Side-chain requirements for a minibinder against a Bacillaceae glutaredoxin

The binding site on this glutaredoxin from Bacillaceae mixes exposed hydrophobic side chains with charged residues and open backbone groups. A binder must cover the nonpolar surface while leaving the polar groups a partner or access to water. The starting design is a 71-residue minibinder that meets the site with two helices.

Target sequence: MILTFYTKVDCPLCDKAKRKLQELQQDLNFTIEEKDIYQDDALLEKYQLMIPVVEHEGEMLAYGQVVKEEVRKRLLEKIR

Starting binder sequence: PSLMARILRKKRRKLFNILMELRSVLTELFVIVDSGEASKEIKEAFERTFEIMKILIAEQQKVIAEEAKHQ

The predicted pose of the binder on its target:
Amino acid sequence: MILTFYTKVDCPLCDKAKRKLQELQQDLNFTIEEKDIYQDDALLEKYQLMIPVVEHEGEMLAYGQVVKEEVRKRLLEKIR
Amino acid sequence: PSLMARILRKKRRKLFNILMELRSVLTELFVIVDSGEASKEIKEAFERTFEIMKILIAEQQKVIAEEAKHQ
């Protein structure tokens, strides 16, 4: 399972969200694929107001304030 | 573009400008909250600001979708 994580440099909200995803990796088996939205104009246009964004297979699981237990719930539904 | 598309584009632009300002405020509040030194009032301000931002993001998504119907 690969989660896409949309982020940017110098984003305190993004840094905290990444730490929460890394905590989930202790209990759940998934890979985090980071994408810096400033490297692609289409990503910047789509996500600049919403980052950090967590997606799986095009489905947005969380944005802005990433709540670890909400993401855990969503991932458990997909793994099982 | 149609008249409706131009009206919706103006609304989308206004929402985007408001959201950029709110994101700036949200980020300032978050830095204080994340420091561990935020008062209860500042934590509540962060949460209220974030809730408002989520509501306006949802409105912008609706406007984007409606604008696309009239392109």

All structures and binding effects described here are inferred by computation, not observed in experiments. Each mutant is made from the best binder so far, called the parent sequence, and compared with it. Substitutions are always in the binder, and target residues are identified as such.

The first mutant combines Leu19Trp in helix 1 with Glu47Asn in helix 2. Leu19 rests against target Leu49, and Glu47 hydrogen-bonds to target Gln65. The mutant ranks far lower, and no reliable binding pose emerges. The bulky indole may not fit beside target Leu49, although its effect cannot be separated from that of the shorter, uncharged residue at 47.

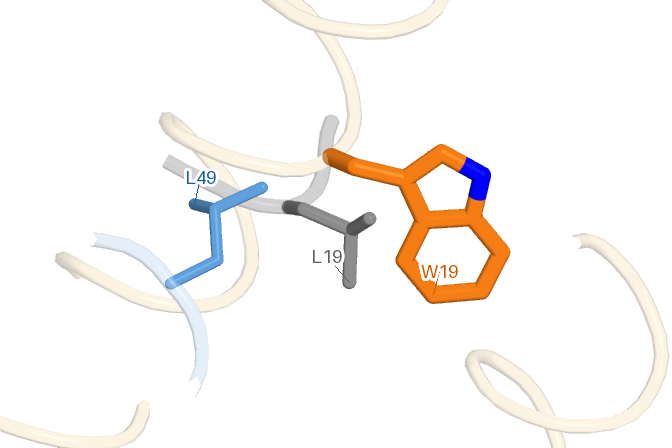
Leu19Trp is laid onto the parent pose beside target Leu49, with the old side chain in gray, the new one in orange and the target in blue. Dashes in these pictures mark polar contacts in a single prediction; only those that persist from model to model count as bonds in the text.

Leu19Gly removes the same leucine side chain from its place against target Leu49. The modelled interface improves, and this mutant becomes the parent sequence. Gly19 hardly reaches the target, but binder Met20 now contacts target Gln48 and binder Ile57 contacts target Leu49. Glycine usually destabilizes a helix, so the gain suggests that removing bulk here lets neighbouring residues settle closer.

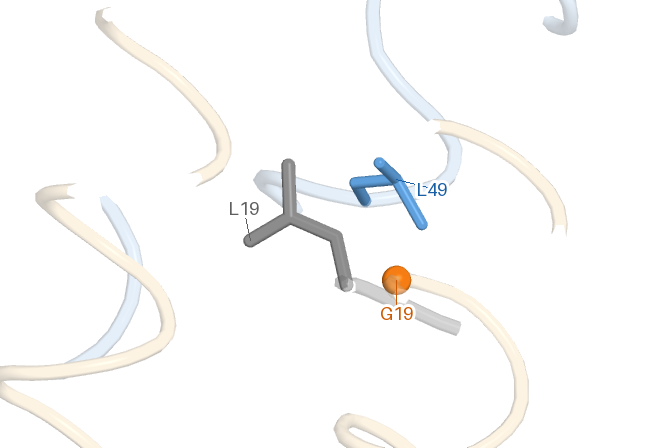
Leu19Gly is shown beside target Leu49.

Phe30Trp and Phe46Ala together alter two aromatic residues. Phe30 covers target Pro12, Leu13 and Lys16, while Phe46 also meets target Leu13. Predicted binding is greatly reduced, with no dependable placement of the binder. Enlarging one ring and deleting the other probably disrupts the fit around target Leu13, but either change could be responsible.

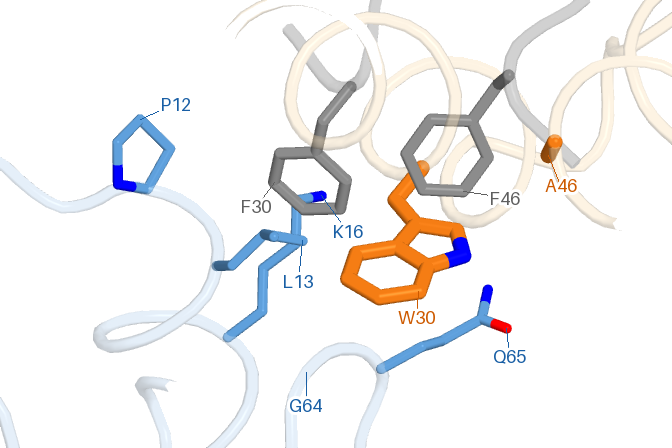
Phe30Trp and Phe46Ala are shown with target Pro12, Leu13, Lys16, Gly64 and Gln65.

Ala58Gln lengthens a helix 2 residue that has no persistent contact with the target. Predicted binding is essentially unchanged, and alanine is retained. The glutamine also finds no lasting partner, as expected for a position outside the interface.

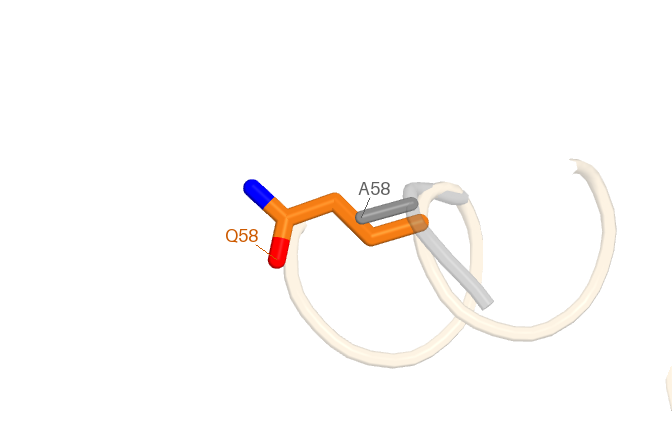
Ala58Gln is shown with no target residue near enough to draw.

Phe16Val is paired with Leu56Pro. Phe16 in helix 1 lies against target Gln48 and Leu49, whereas Leu56 in helix 2 only grazes target Leu49. The pair comes out far behind in the prediction and yields no trustworthy pose. Valine offers less surface than the ring, and proline interrupts helical hydrogen bonding, so both are plausible causes.

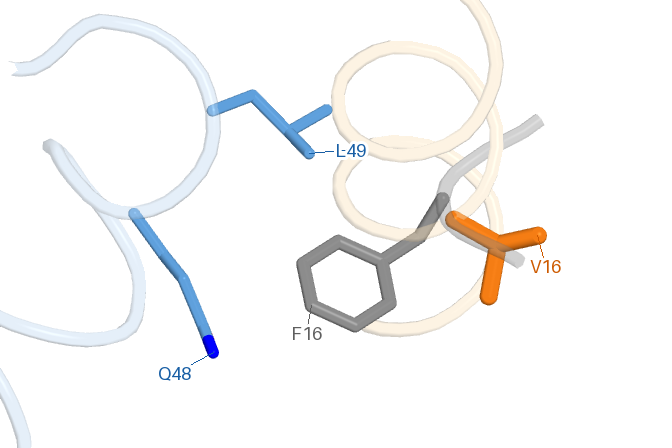
Phe16Val is laid onto the parent pose next to target Gln48 and Leu49.

Ile57Asn puts a polar amide in helix 2, where isoleucine contacts target Leu49 and Met50. The mutant ranks about level with the parent sequence and is not adopted. Asn57 keeps both contacts. Binder Arg12 gains a salt bridge to target Glu45, and Phe16 trades target Leu49 for target Leu44 and a backbone hydrogen bond to target Gln48. Binder Met20 loses target Gln48 and Leu49, so gains and losses may cancel.

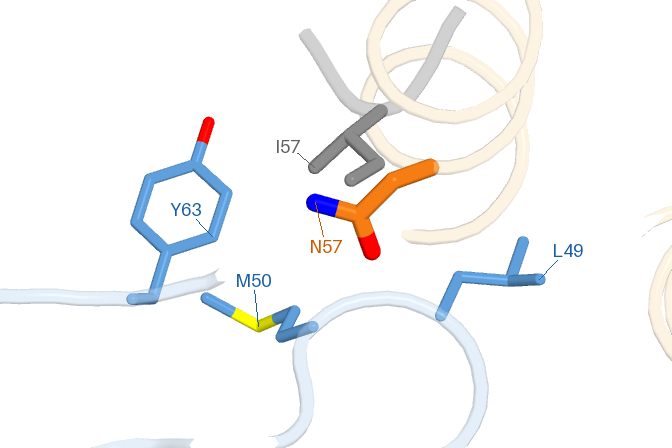
Ile57Asn is shown with target Leu49, Met50 and Tyr63.

Gln60Tyr replaces a helix 2 glutamine that only brushes target Leu49. The modelled interaction gets stronger, and the substitution is carried forward. The tyrosine packs against that leucine, and its broad ring probably buries nonpolar surface that the flexible amide leaves exposed.

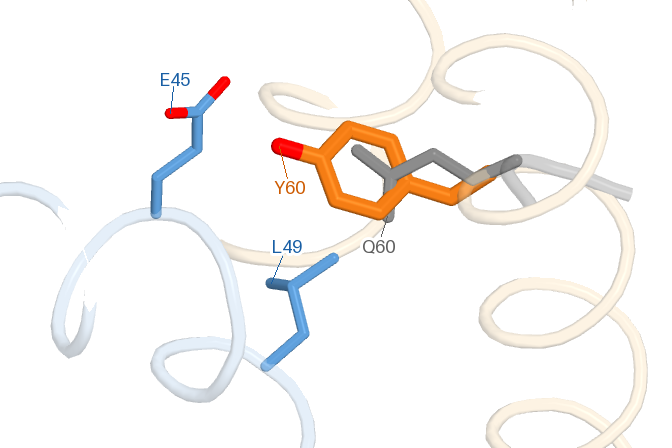
Gln60Tyr is shown with target Glu45 and Leu49.

Leu56Lys introduces a charge where the binder leucine makes marginal contact with target Leu49. This mutant ranks far lower and cannot be placed reliably on the target. So slight a contact does not explain the loss. Leu56 may instead support packing between the binder helices, which would also fit the earlier proline result.

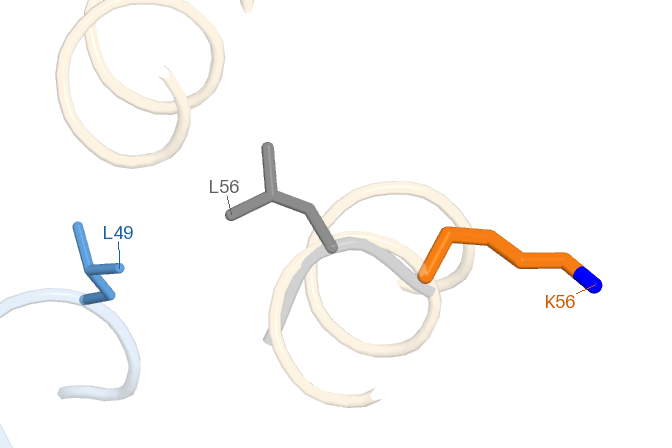
Leu56Lys is laid onto the parent pose near target Leu49.

Thr27Trp and Ile57Tyr add a large aromatic residue to each helix. In the parent sequence, Thr27 touches target Pro12, and Ile57 sits among target Leu49, Met50 and Tyr63. The modelled interface deteriorates sharply, leaving no well-defined pose. Crowding at either position or both is a likely reason.

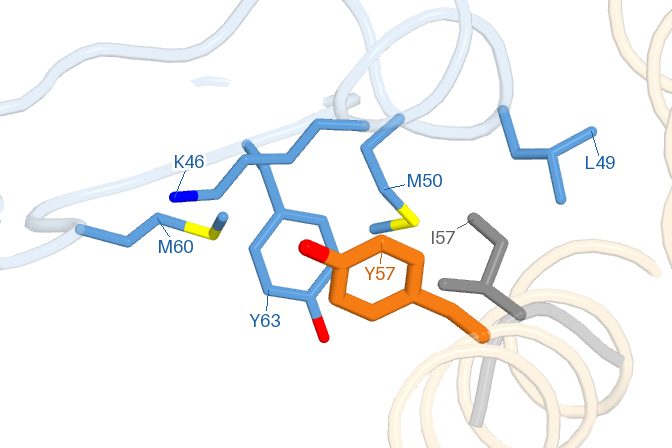
Ile57Tyr is shown with target Lys46, Leu49, Met50, Met60 and Tyr63.

Leu26Phe enlarges a helix 1 residue that leans on target Leu13. Predicted binding is improved, and Phe26 joins the parent sequence. The ring keeps that contact. Elsewhere, binder Phe50 reaches target Tyr63, and binder Tyr60 and Gln61 hydrogen-bond to the backbones of target Glu45 and Lys46, respectively. Binder Thr27 loses target Pro12 and Met53 loses target Leu49, suggesting that the ring helps by reseating the binder.

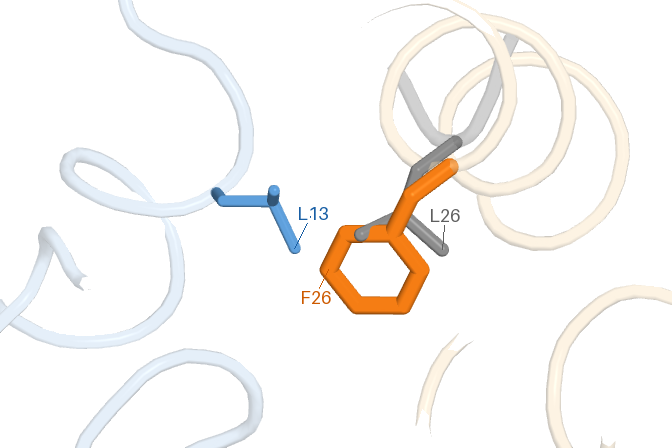
Leu26Phe is shown against target Leu13.

Glu47Leu removes the carboxylate that hydrogen-bonds to target Gln65. The prediction puts the mutant about even with the parent sequence, which keeps its glutamate. Leu47 scarcely meets target Gln65. The lost bond appears to contribute little, perhaps because water competes for it.

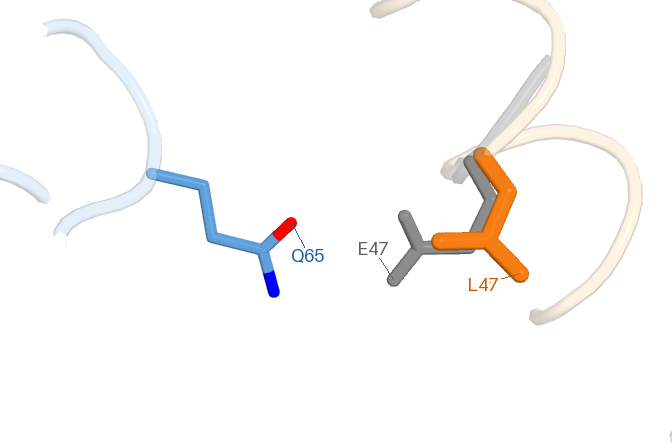
Glu47Leu is shown beside target Gln65.

Tyr60Lys replaces the residue that covers target Leu49 and hydrogen-bonds to the backbone of target Glu45. The modelled interaction gets much weaker. Lys60 preserves the backbone bond and adds a hydrogen bond to target Gln48, but neither it nor binder Phe16, Met20 or Arg23 now packs against target Leu49. New contacts from binder Phe16 and Thr27 apparently cannot make up for uncovering this leucine.

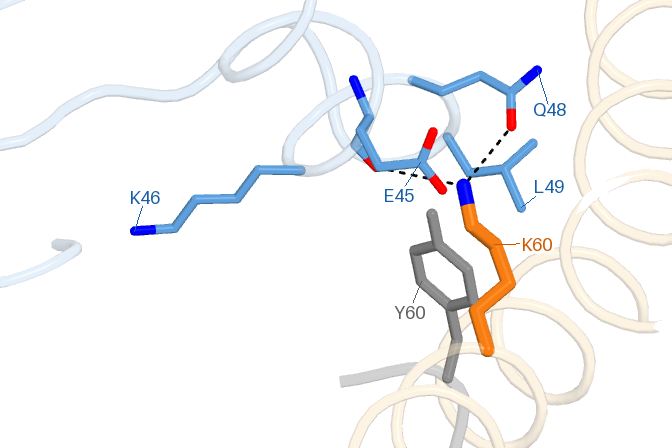
Tyr60Lys is shown with target Glu45, Lys46, Gln48 and Leu49.

Glu37Ile is combined with Ile64Leu. Glu37 lies in a loop without lasting target contact, and Ile64 in helix 2 just reaches target Glu45. The mutant comes out ahead in the prediction, and both substitutions are kept. Leu64 rests more fully on target Glu45, while Ile37 stays out of the interface. Position 64 is the more obvious explanation, but neither substitution is tested alone.

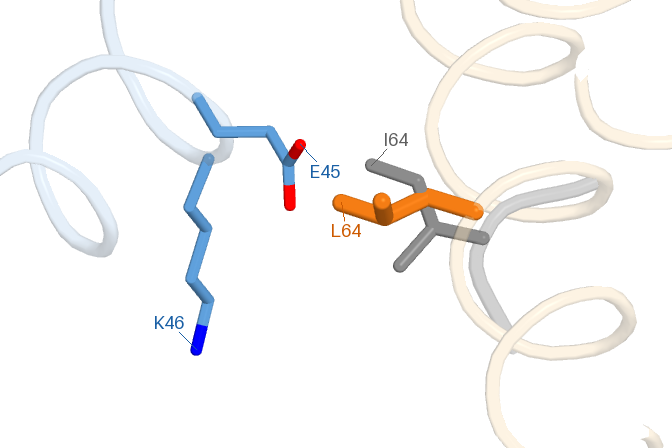
Ile64Leu is shown with target Glu45 and Lys46.

Leu64Lys places a positive charge where leucine lies against target Glu45. Predicted binding is reduced. Lys64 forms a salt bridge with that glutamate, but binder Arg12 loses its own bridge to it and Tyr60 loses the bond to its backbone. Binder Ile57 also leaves target Tyr63. The new ion pair seems to displace existing interactions instead of adding to them.

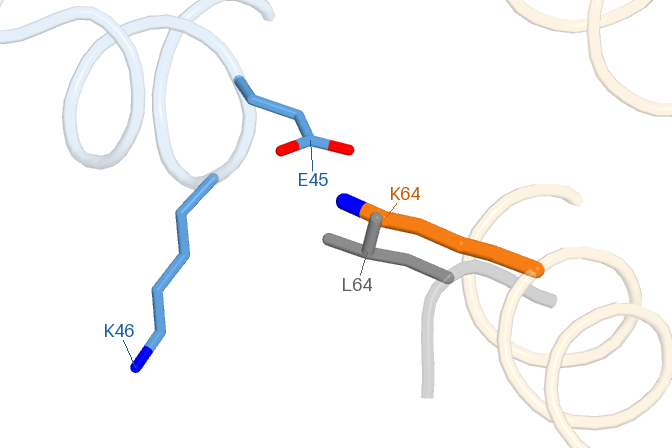
Leu64Lys is shown with target Glu45 and Lys46.

Val31Ile and Leu64Asn change opposite ends of the interface, where Val31 in helix 1 contacts target Pro12 and Leu64 contacts target Glu45. The mutant ranks lower. Ile31 has no stable contact, Asn64 only skims target Glu45, and the same interactions of binder Arg12, Ile57 and Tyr60 disappear as with Lys64. That shared pattern suggests a cost of losing Leu64, though Val31Ile may contribute.

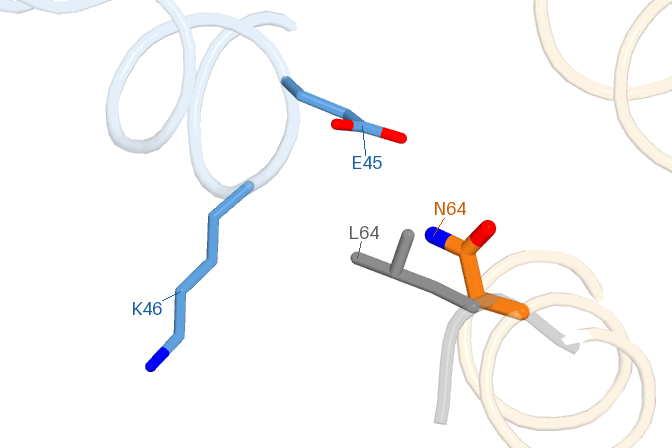
Leu64Asn is shown with target Glu45 and Lys46.

Arg23Phe replaces a helix 1 arginine that lies against target Leu49 and Ile51 and hydrogen-bonds to the backbone of each. The modelled interface deteriorates. Phe23 still touches both residues but cannot donate those bonds, and binder Val31 loses target Pro12. Nonpolar contact alone probably leaves the target backbone without a polar partner.

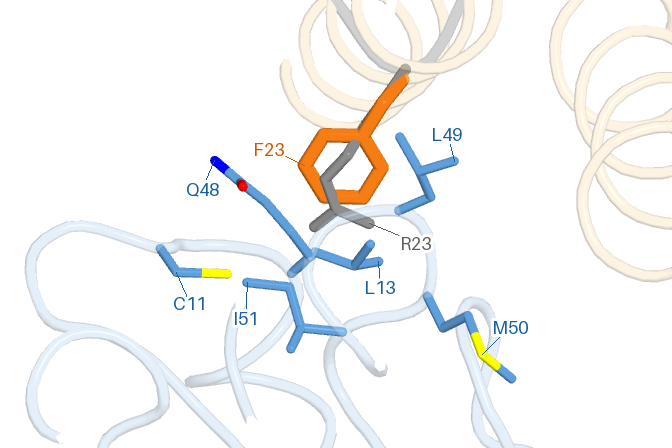
Arg23Phe is shown with target Cys11, Leu13, Gln48, Leu49, Met50 and Ile51.

Ile57Leu shifts the branch point of the side chain that meets target Leu49, Met50 and Tyr63. The mutant comes out far behind in the prediction. Leu57 touches the same residues, so the contacts do not explain the result. Since asparagine is tolerated in an earlier parent sequence, shape or context may matter more here than hydrophobicity.

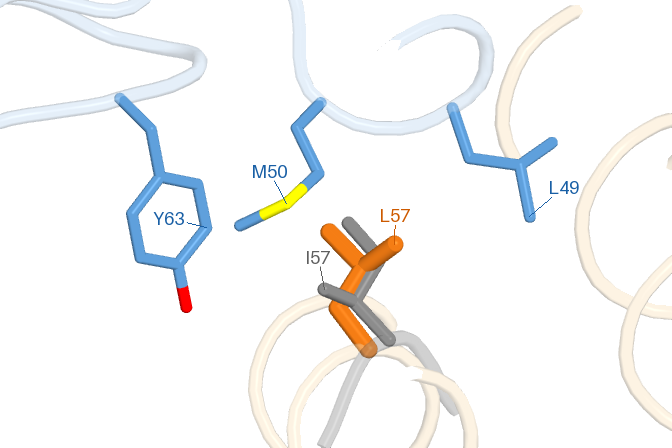
Ile57Leu is shown with target Leu49, Met50 and Tyr63.

The best design overall carries Leu19Gly, Leu26Phe, Glu37Ile, Gln60Tyr and Ile64Leu. It ranks far higher than the starting design, and its interface is predicted with confidence.

Final binder sequence: PSLMARILRKKRRKLFNIGMELRSVFTELFVIVDSGIASKEIKEAFERTFEIMKILIAEYQKVLAEEAKHQ

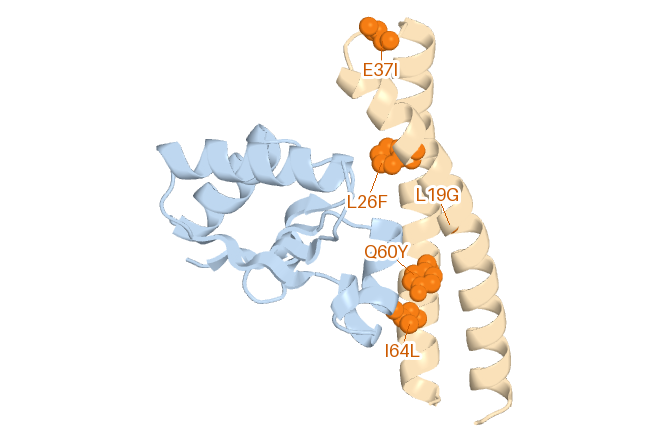
The final complex is shown with the target in pale blue, the binder in pale orange and the side chains that differ from the start as orange spheres.

The predictions favor a binder that surrounds target Leu49 with Phe16, Met20, Arg23, Ile57 and Tyr60, with minimal bulk at position 19. Position 60 does best with an aromatic ring, position 23 with an arginine that bonds to the target backbone, and position 57 with isoleucine rather than leucine. The patch at target Pro12 and Leu13 is covered by binder Phe26, Phe30 and Val31, with phenylalanine preferred to leucine at 26. Binder Phe46, Phe50 and Lys54 line target Tyr63 through Gln65. At the edges, binder Arg12 and Asp34 pair with target Glu45 and Lys16, respectively, and leucine suits position 64, while positions 47 and 58 tolerate the changes tried.

The predictions disfavor lysine at binder positions 56, 60 and 64, even where it adds a polar bond. Larger rings at 19, 27, 30 or 57, smaller residues at 16 or 46, and proline at 56 also warrant caution, although that evidence comes only from double mutants.